# Minibinder mutations at the interface with ribosomal protein uL29

The target was large ribosomal subunit protein uL29.

Target sequence: MNINDIRGLSDTEIKKKLEDAHKELFELRLKLSTRQLVNHRELPRVKNDIARILTVMRERELQIR

Starting minibinder: SESDEVIKETKELFAELAAIIDELSKKYPDNERVKNLADNVEEAREYYESVYKKFEAAPPGDRDIYVALLKIIRDFLKKLLALLKELQ

This is the structural model for those sequences.
């Protein structure tokens, strides 16, 4: 999901996306801890999504948009 | 409060996991899986500290998202602890 797609979300939608991304992150961490197969590209992708979501949330907090 | 209970429970879970990991590290000092487990738990602690700081800094009306994130971390720790207890 690119940053422009995130900027189109409402405050409610962006918070839901953040929550869902964290759920995915910790599901991946549990799989890594229990030796289940994990696609090696998923952890960096989820981390990048969270970073972009947090960037937009900070922009709204500072009213830069 | 709900947030106080989540925070207290999460701290207790980290303490229990740390004790189990310490015992595993003594029993299996060069085991790669034990090292990876320890690293994974430490990364979860860093996320917890980051979320907790945001929770503390947020006005009370803005805390719901951070409580949700804290619950996600707590639930991860609960599942991990249950799995490790089955292996003992």
């Amino acid at each position: 999901m690119n940053i422009n797609d995130i900027r189109g979300l409402s405050d409610t939608e962006i918070k839901k996306k953040l929550e869902d991304a964290h759920k995915e992150l910790f599901e991946l961490r549990l799989k890594l801890s229990t030796r289940q197969l994990v696609n090696h590209r998923e952890l960096p992708r989820v981390k990048n999504d969270i970073a972009r979501i947090l960037t937009v949330m900070r922009e709204r907090e500072l009213q830069i948009r | 409060s709900e947030s106080d209970e989540v925070i207290k429970e999460t701290k207790e879970l980290f303490a229990e996991l740390a004790a189990i990991i310490d015992e595993l590290s003594k029993k299996y000092p060069d085991n790669e899986r034990v090292k990876n487990l320890a690293d994974n738990v430490e990364e979860a602690r860093e996320y917890y500290e980051s979320v907790y700081k945001k929770f503390e800094a947020a006005p009370p009306g803005d805390r719901d998202i951070y409580v949700a994130l804290l619950k996600i971390i707590r639930d991860f720790l609960k599942k991990l602890l249950a799995l490790l207890k089955e292996l003992q």

All structures and outcomes here were predicted by a structural model, and however plausible, none was checked by experiment.

## Binder helix 2 and the target's Arg29–Arg35 stretch

Round 1 introduced N40L in binder helix 2, where Asn40 had hydrogen-bonded to target Ser33 and the backbone of target Arg29. The variant came out ahead in the prediction and became the template. Leu40 lay against target Arg29 and Leu30, while binder Phe76 lost both contacts and binder Leu80 left Leu30. Nonpolar packing here probably outweighed the lost hydrogen bonds.

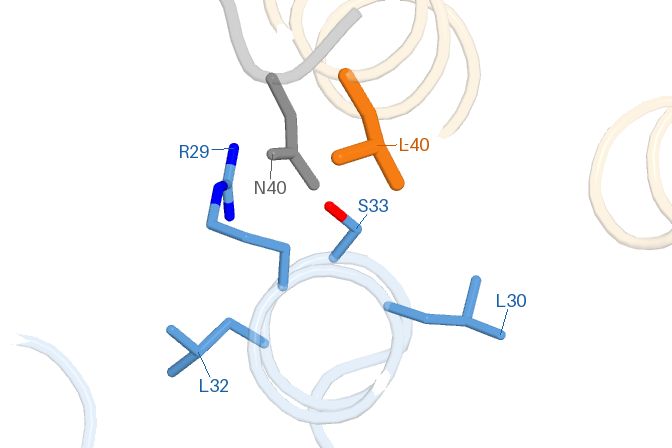
N40L near target Arg29, Leu30, Leu32 and Ser33, with the old side chain in gray, the new one in orange and target residues in blue. Each close-up shows one of several predicted models, with close polar atoms joined by dashes; a bond that most other predictions lack is treated as absent in the text.

Round 2 combined R33V+L83Q. In the template, Arg33 had no stable contact, and Leu83 in helix 3 touched target Leu30. Predicted affinity was higher, and both mutations were kept. Val33 rested on target Thr34 and Arg35, Gln83 retained Leu30, and binder Asn36 gained a hydrogen bond to the target's Ser33 backbone. Removing a positive charge near Arg35 may have helped, although neither mutation was tested alone.

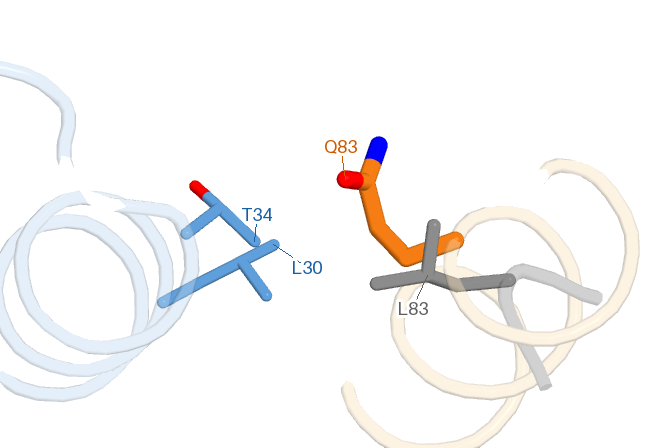
L83Q with target Leu30 and Thr34.

In round 3, V33A+E43Q altered the valine resting on target Thr34 and Arg35 and the glutamate salt-bridged to target Arg29. The pair fell far behind in the prediction. The model found no reliable binding arrangement, and lost packing, lost charge or both could have been responsible.

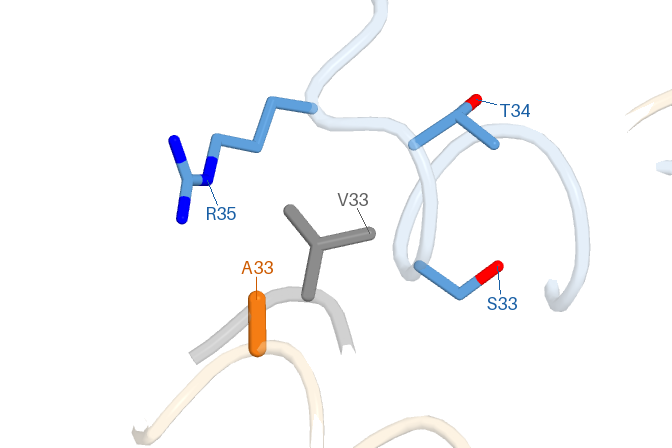
V33A with target Ser33, Thr34 and Arg35.

Round 4 tested N36L, replacing the asparagine that touched target Ser33 and hydrogen-bonded to its backbone. Predicted affinity was much lower. The binder could not be placed with confidence, possibly because a leucine side chain cannot form that bond.

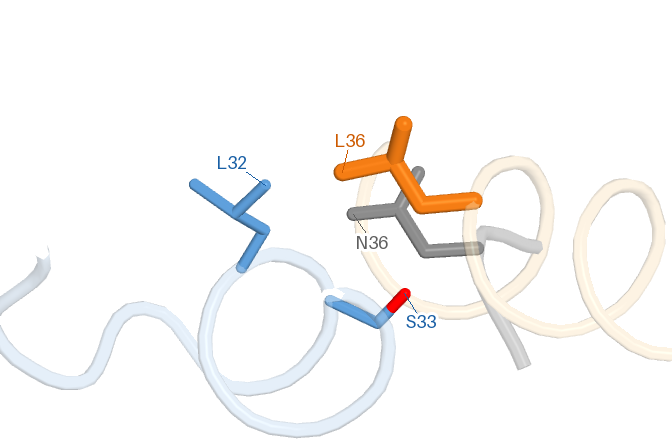
N36L with target Leu32 and Ser33.

## Binder helix 3 along target Lys15 to Phe26

D64G+L69H, in round 5, changed Asp64, which formed a salt bridge with target Lys15, and Leu69, which lay against target His22. This variant trailed the template by a wide margin in the prediction. Its placement was uncertain. Charge pairing and a nonpolar side chain were removed together, so their effects could not be separated.

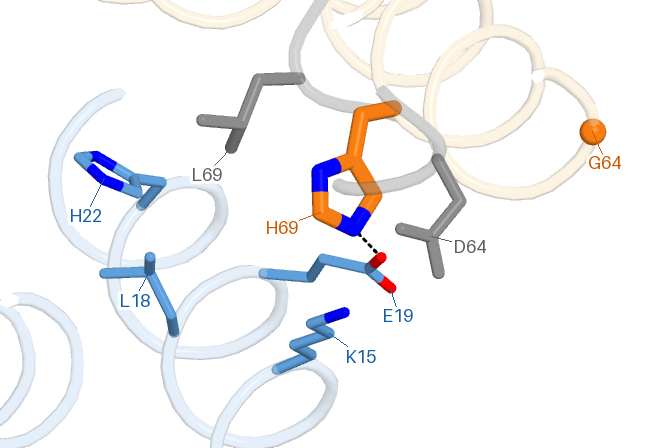
L69H and D64G with target Lys15, Leu18, Glu19 and His22.

Round 6 made F76H at the ring that contacted target Phe26. The prediction put it far behind. No dependable complex emerged, suggesting that a smaller, more polar ring was a poor substitute on this hydrophobic patch.

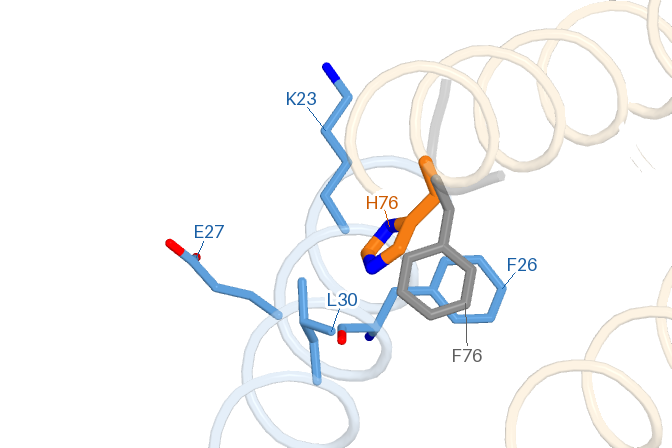
F76H, overlaid on the template's pose, with target Lys23, Phe26, Glu27 and Leu30.

Round 7 applied D64G+A68M to the partner of target Lys15 and to an alanine touching target Glu19. Predicted affinity was lower. Gly64 made no lasting contact, Met68 took over target Lys15 and Leu18 from binder Ile65, and binder Tyr47 left target Phe26. Helix 3 appeared to shift, reaching target Leu54 and Met57. Either the missing salt bridge or methionine's bulk could have caused this.

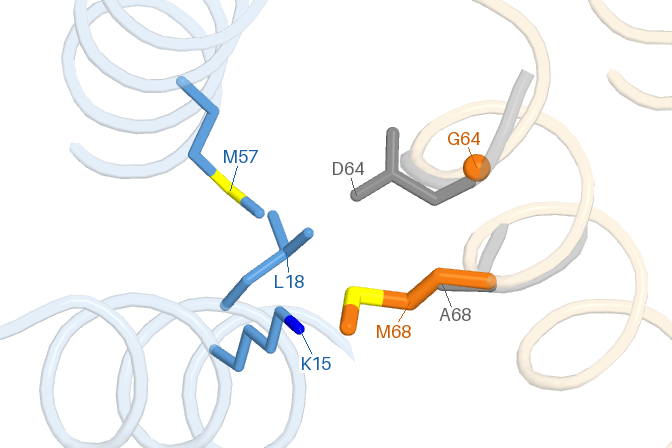
A68M and D64G with target Lys15, Leu18 and Met57, the old binder overlaid on the new pose.

With F76N, round 8 returned to the binder ring facing target Phe26. The variant came out far behind in the prediction. Asn76 still touched Phe26, and binder Leu40 and Leu80 joined it, but Tyr47, Ile72 and Ile73 lost that contact. A small polar side chain apparently could not preserve the packing around the target's ring.

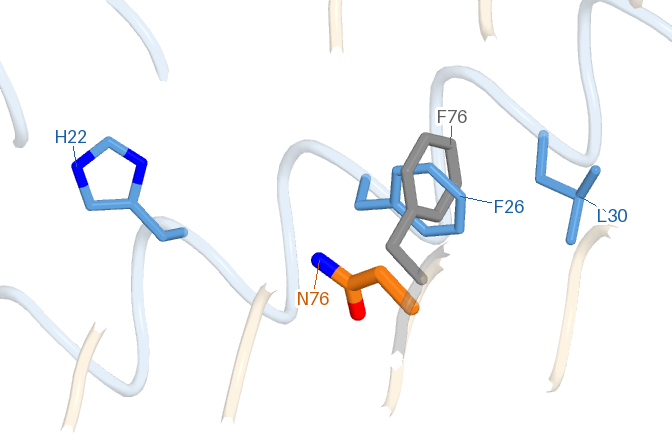
F76N with target His22, Phe26 and Leu30.

## Contacts around target Arg35, His22 and Phe26

Round 9 placed E32W in helix 2, where Glu32 only grazed target Arg35. Predicted affinity dropped sharply. Trp32 covered target Thr34 and Arg35, while binder Val33 lost Thr34. The large ring may have displaced its neighbor, and it also removed a negative charge near the arginine.

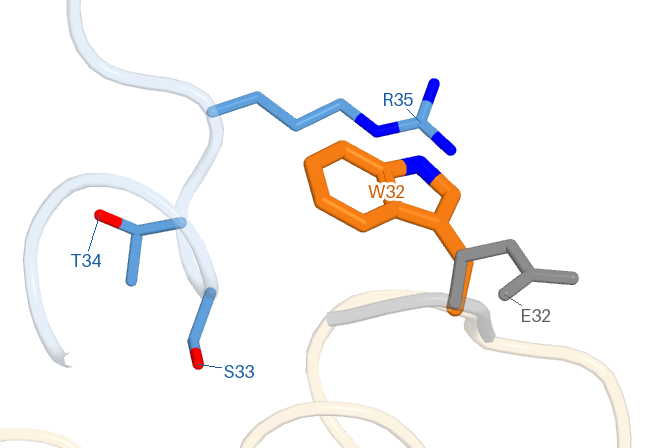
E32W with target Ser33, Thr34 and Arg35.

In round 10, L69M replaced the leucine lying against target His22. The template stayed far ahead in the prediction. Met69 merely brushed target Leu18 and His22, and the salt bridge from binder Asp64 to target Lys15 disappeared. Leucine's branched shape probably seated this part of helix 3 better than a flexible chain did.

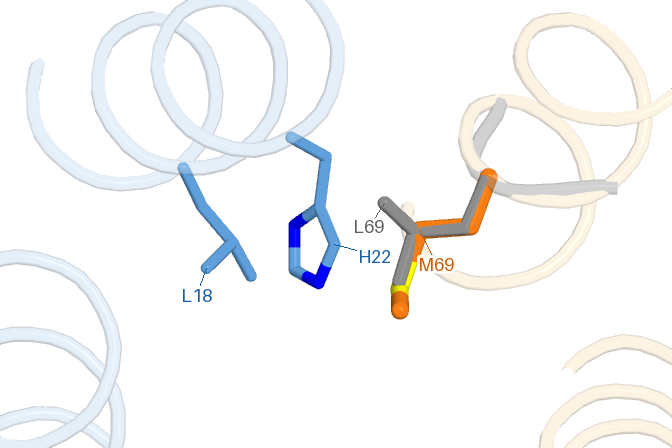
L69M with target Leu18 and His22.

Round 11 introduced A44Q at a helix 2 position with no consistent target contact. Predicted affinity rose, and the variant became the template. Gln44 reached target Phe26, while binder Phe76 and Lys79 gained contact with target Leu30. The longer side chain likely filled space beside the ring that alanine had left open.

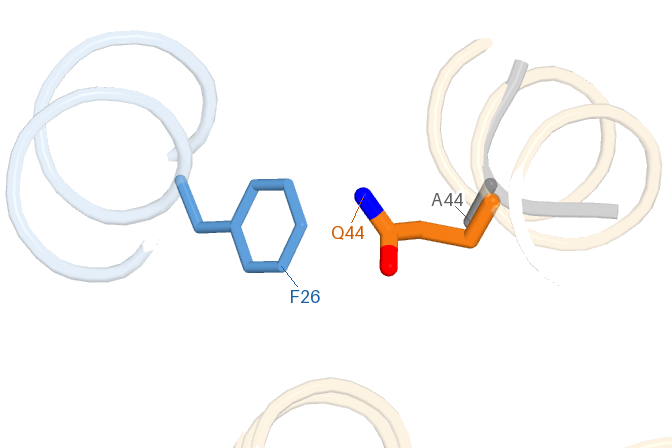
A44Q with target Phe26.

E32K, in round 12, reversed the charge of the glutamate at the fringe of target Arg35. It came out behind in the prediction. Lys32 put a positive charge close to the arginine, making repulsion a likely cause. As with tryptophan, any attraction supplied by glutamate was also lost.

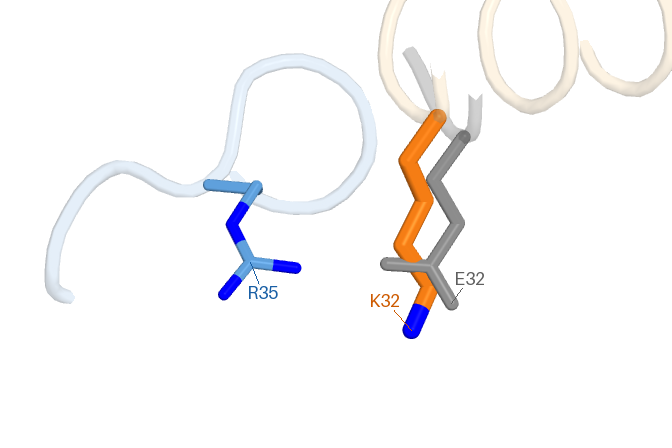
E32K with target Arg35.

Round 13 tested F76I, with Phe76 now touching both target Phe26 and Leu30. Predicted affinity was far lower. Ile76 kept only Phe26, which gained binder Lys79 and Leu80 as neighbors but lost Gln44 and Tyr47. Binder Val33 also left target Thr34. Together with histidine and asparagine, this suggested that the site needed phenylalanine's size and flat shape as well as its nonpolar character.

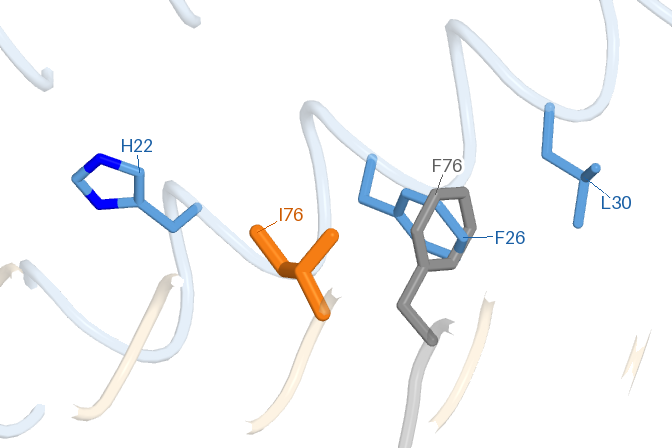
F76I with target His22, Phe26 and Leu30.

## Contacts around target Ser33 and Lys15

In round 14, L37V shortened a helix 2 leucine that lightly touched target Leu30, Ser33 and Thr34. The prediction placed the variant far behind. Val37 had no persistent target contact, and binder Leu40 and Lys79 both lost target Leu30. Leu37 may have supported the surrounding packing despite its own faint contacts.

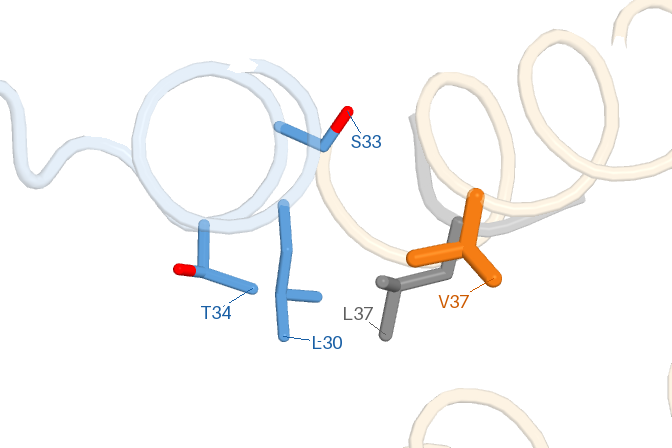
L37V with target Leu30, Ser33 and Thr34.

Round 15 made N36D, exchanging the amide bonded to the target's Ser33 backbone for a carboxylate. Predicted affinity fell steeply. The model gave no trustworthy placement. Aspartate matches asparagine in size but lacks its side-chain hydrogen-bond donor, which a backbone carbonyl would require.

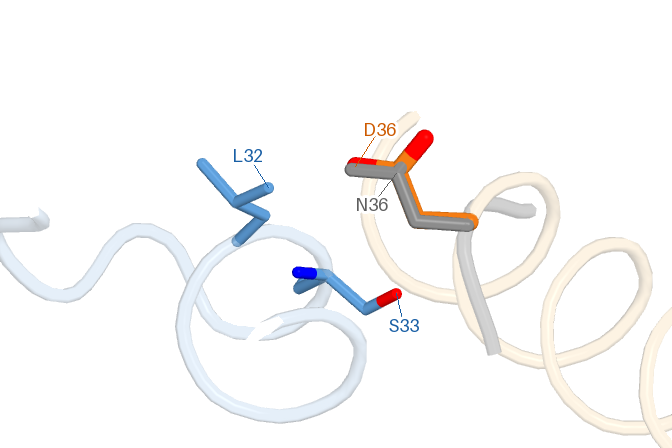
N36D, overlaid on the template's pose, with target Leu32 and Ser33.

Round 16 tried N36T at the same contact with target Ser33. This too came out far behind in the prediction. The binding arrangement was again unresolved. Threonine can donate a hydrogen bond but is shorter, so all three substitutions were consistent with a need for both asparagine's reach and its donor group.

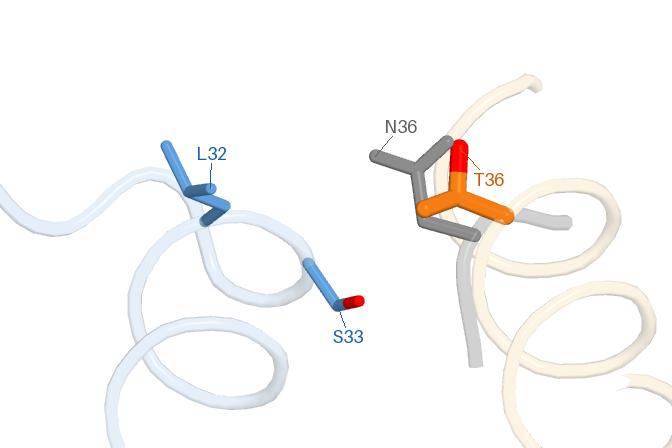
N36T, overlaid on the template's pose, with target Leu32 and Ser33.

Round 17 paired D39N+I65V. Asp39 had no regular target contact, whereas Ile65 lay against target Lys15 and Leu18. Predicted affinity was lower. Asn39 likewise made no regular contact, Val65 traded target Leu18 for Met57, and binder Glu43 lost its salt bridge to target Arg29. Reduced packing or reduced negative charge could have contributed, but neither was isolated.

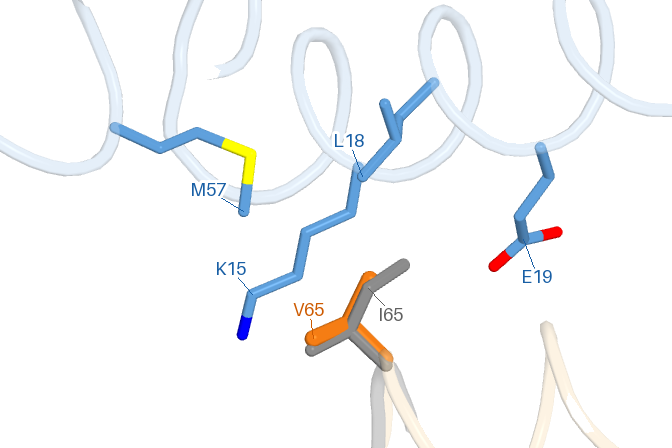
I65V with target Lys15, Leu18, Glu19 and Met57.

## The complete interface

The best design was the round 11 template, carrying R33V+N40L+A44Q+L83Q. It came out far ahead of the starting minibinder in the prediction, with a confidently modelled interface.

Final minibinder: SESDEVIKETKELFAELAAIIDELSKKYPDNEVVKNLADLVEEQREYYESVYKKFEAAPPGDRDIYVALLKIIRDFLKKLLAQLKELQ

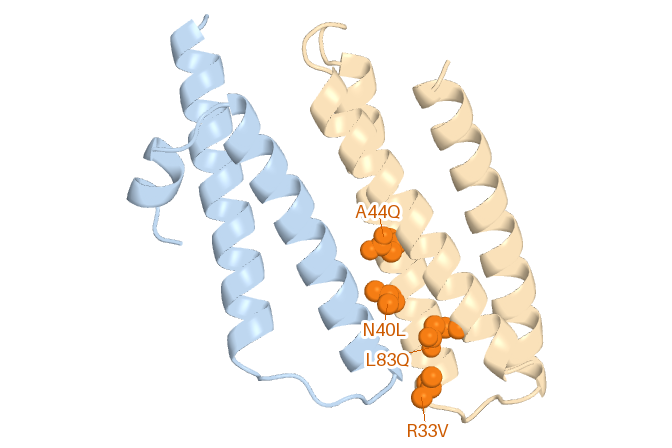
The final complex, with the target in pale blue, the binder in pale orange and side chains that differ from the start as orange spheres.

The predictions favored close, largely nonpolar packing around target Phe26 and Leu30. Binder Phe76 spanned both, and none of the smaller residues tried could replace it. Gln44, Tyr47, Ile72 and Ile73 completed the surroundings of Phe26, while Leu40 covered target Arg29 and Leu30, probably supported by Leu37.

To one side, the model preferred binder Asn36 for its bond to the target's Ser33 backbone, with Val33 against target Thr34 and Arg35. To the other, it favored a branched Leu69 on target His22, which also hydrogen-bonded to binder Tyr47. Binder Ile65 lay on target Lys15 and Leu18, and the small Ala68 on target Glu19. Salt bridges joined binder Glu43, Asp64 and Lys79 to target Arg29, Lys15 and Glu27, respectively, although their individual value was not tested.

The predictions argued against bulk or positive charge at binder position 32, shortening Leu37, and replacing Asn36, Leu69 or Phe76, even with similar residues. They favored new contacts that left the existing packing on target Phe26 intact.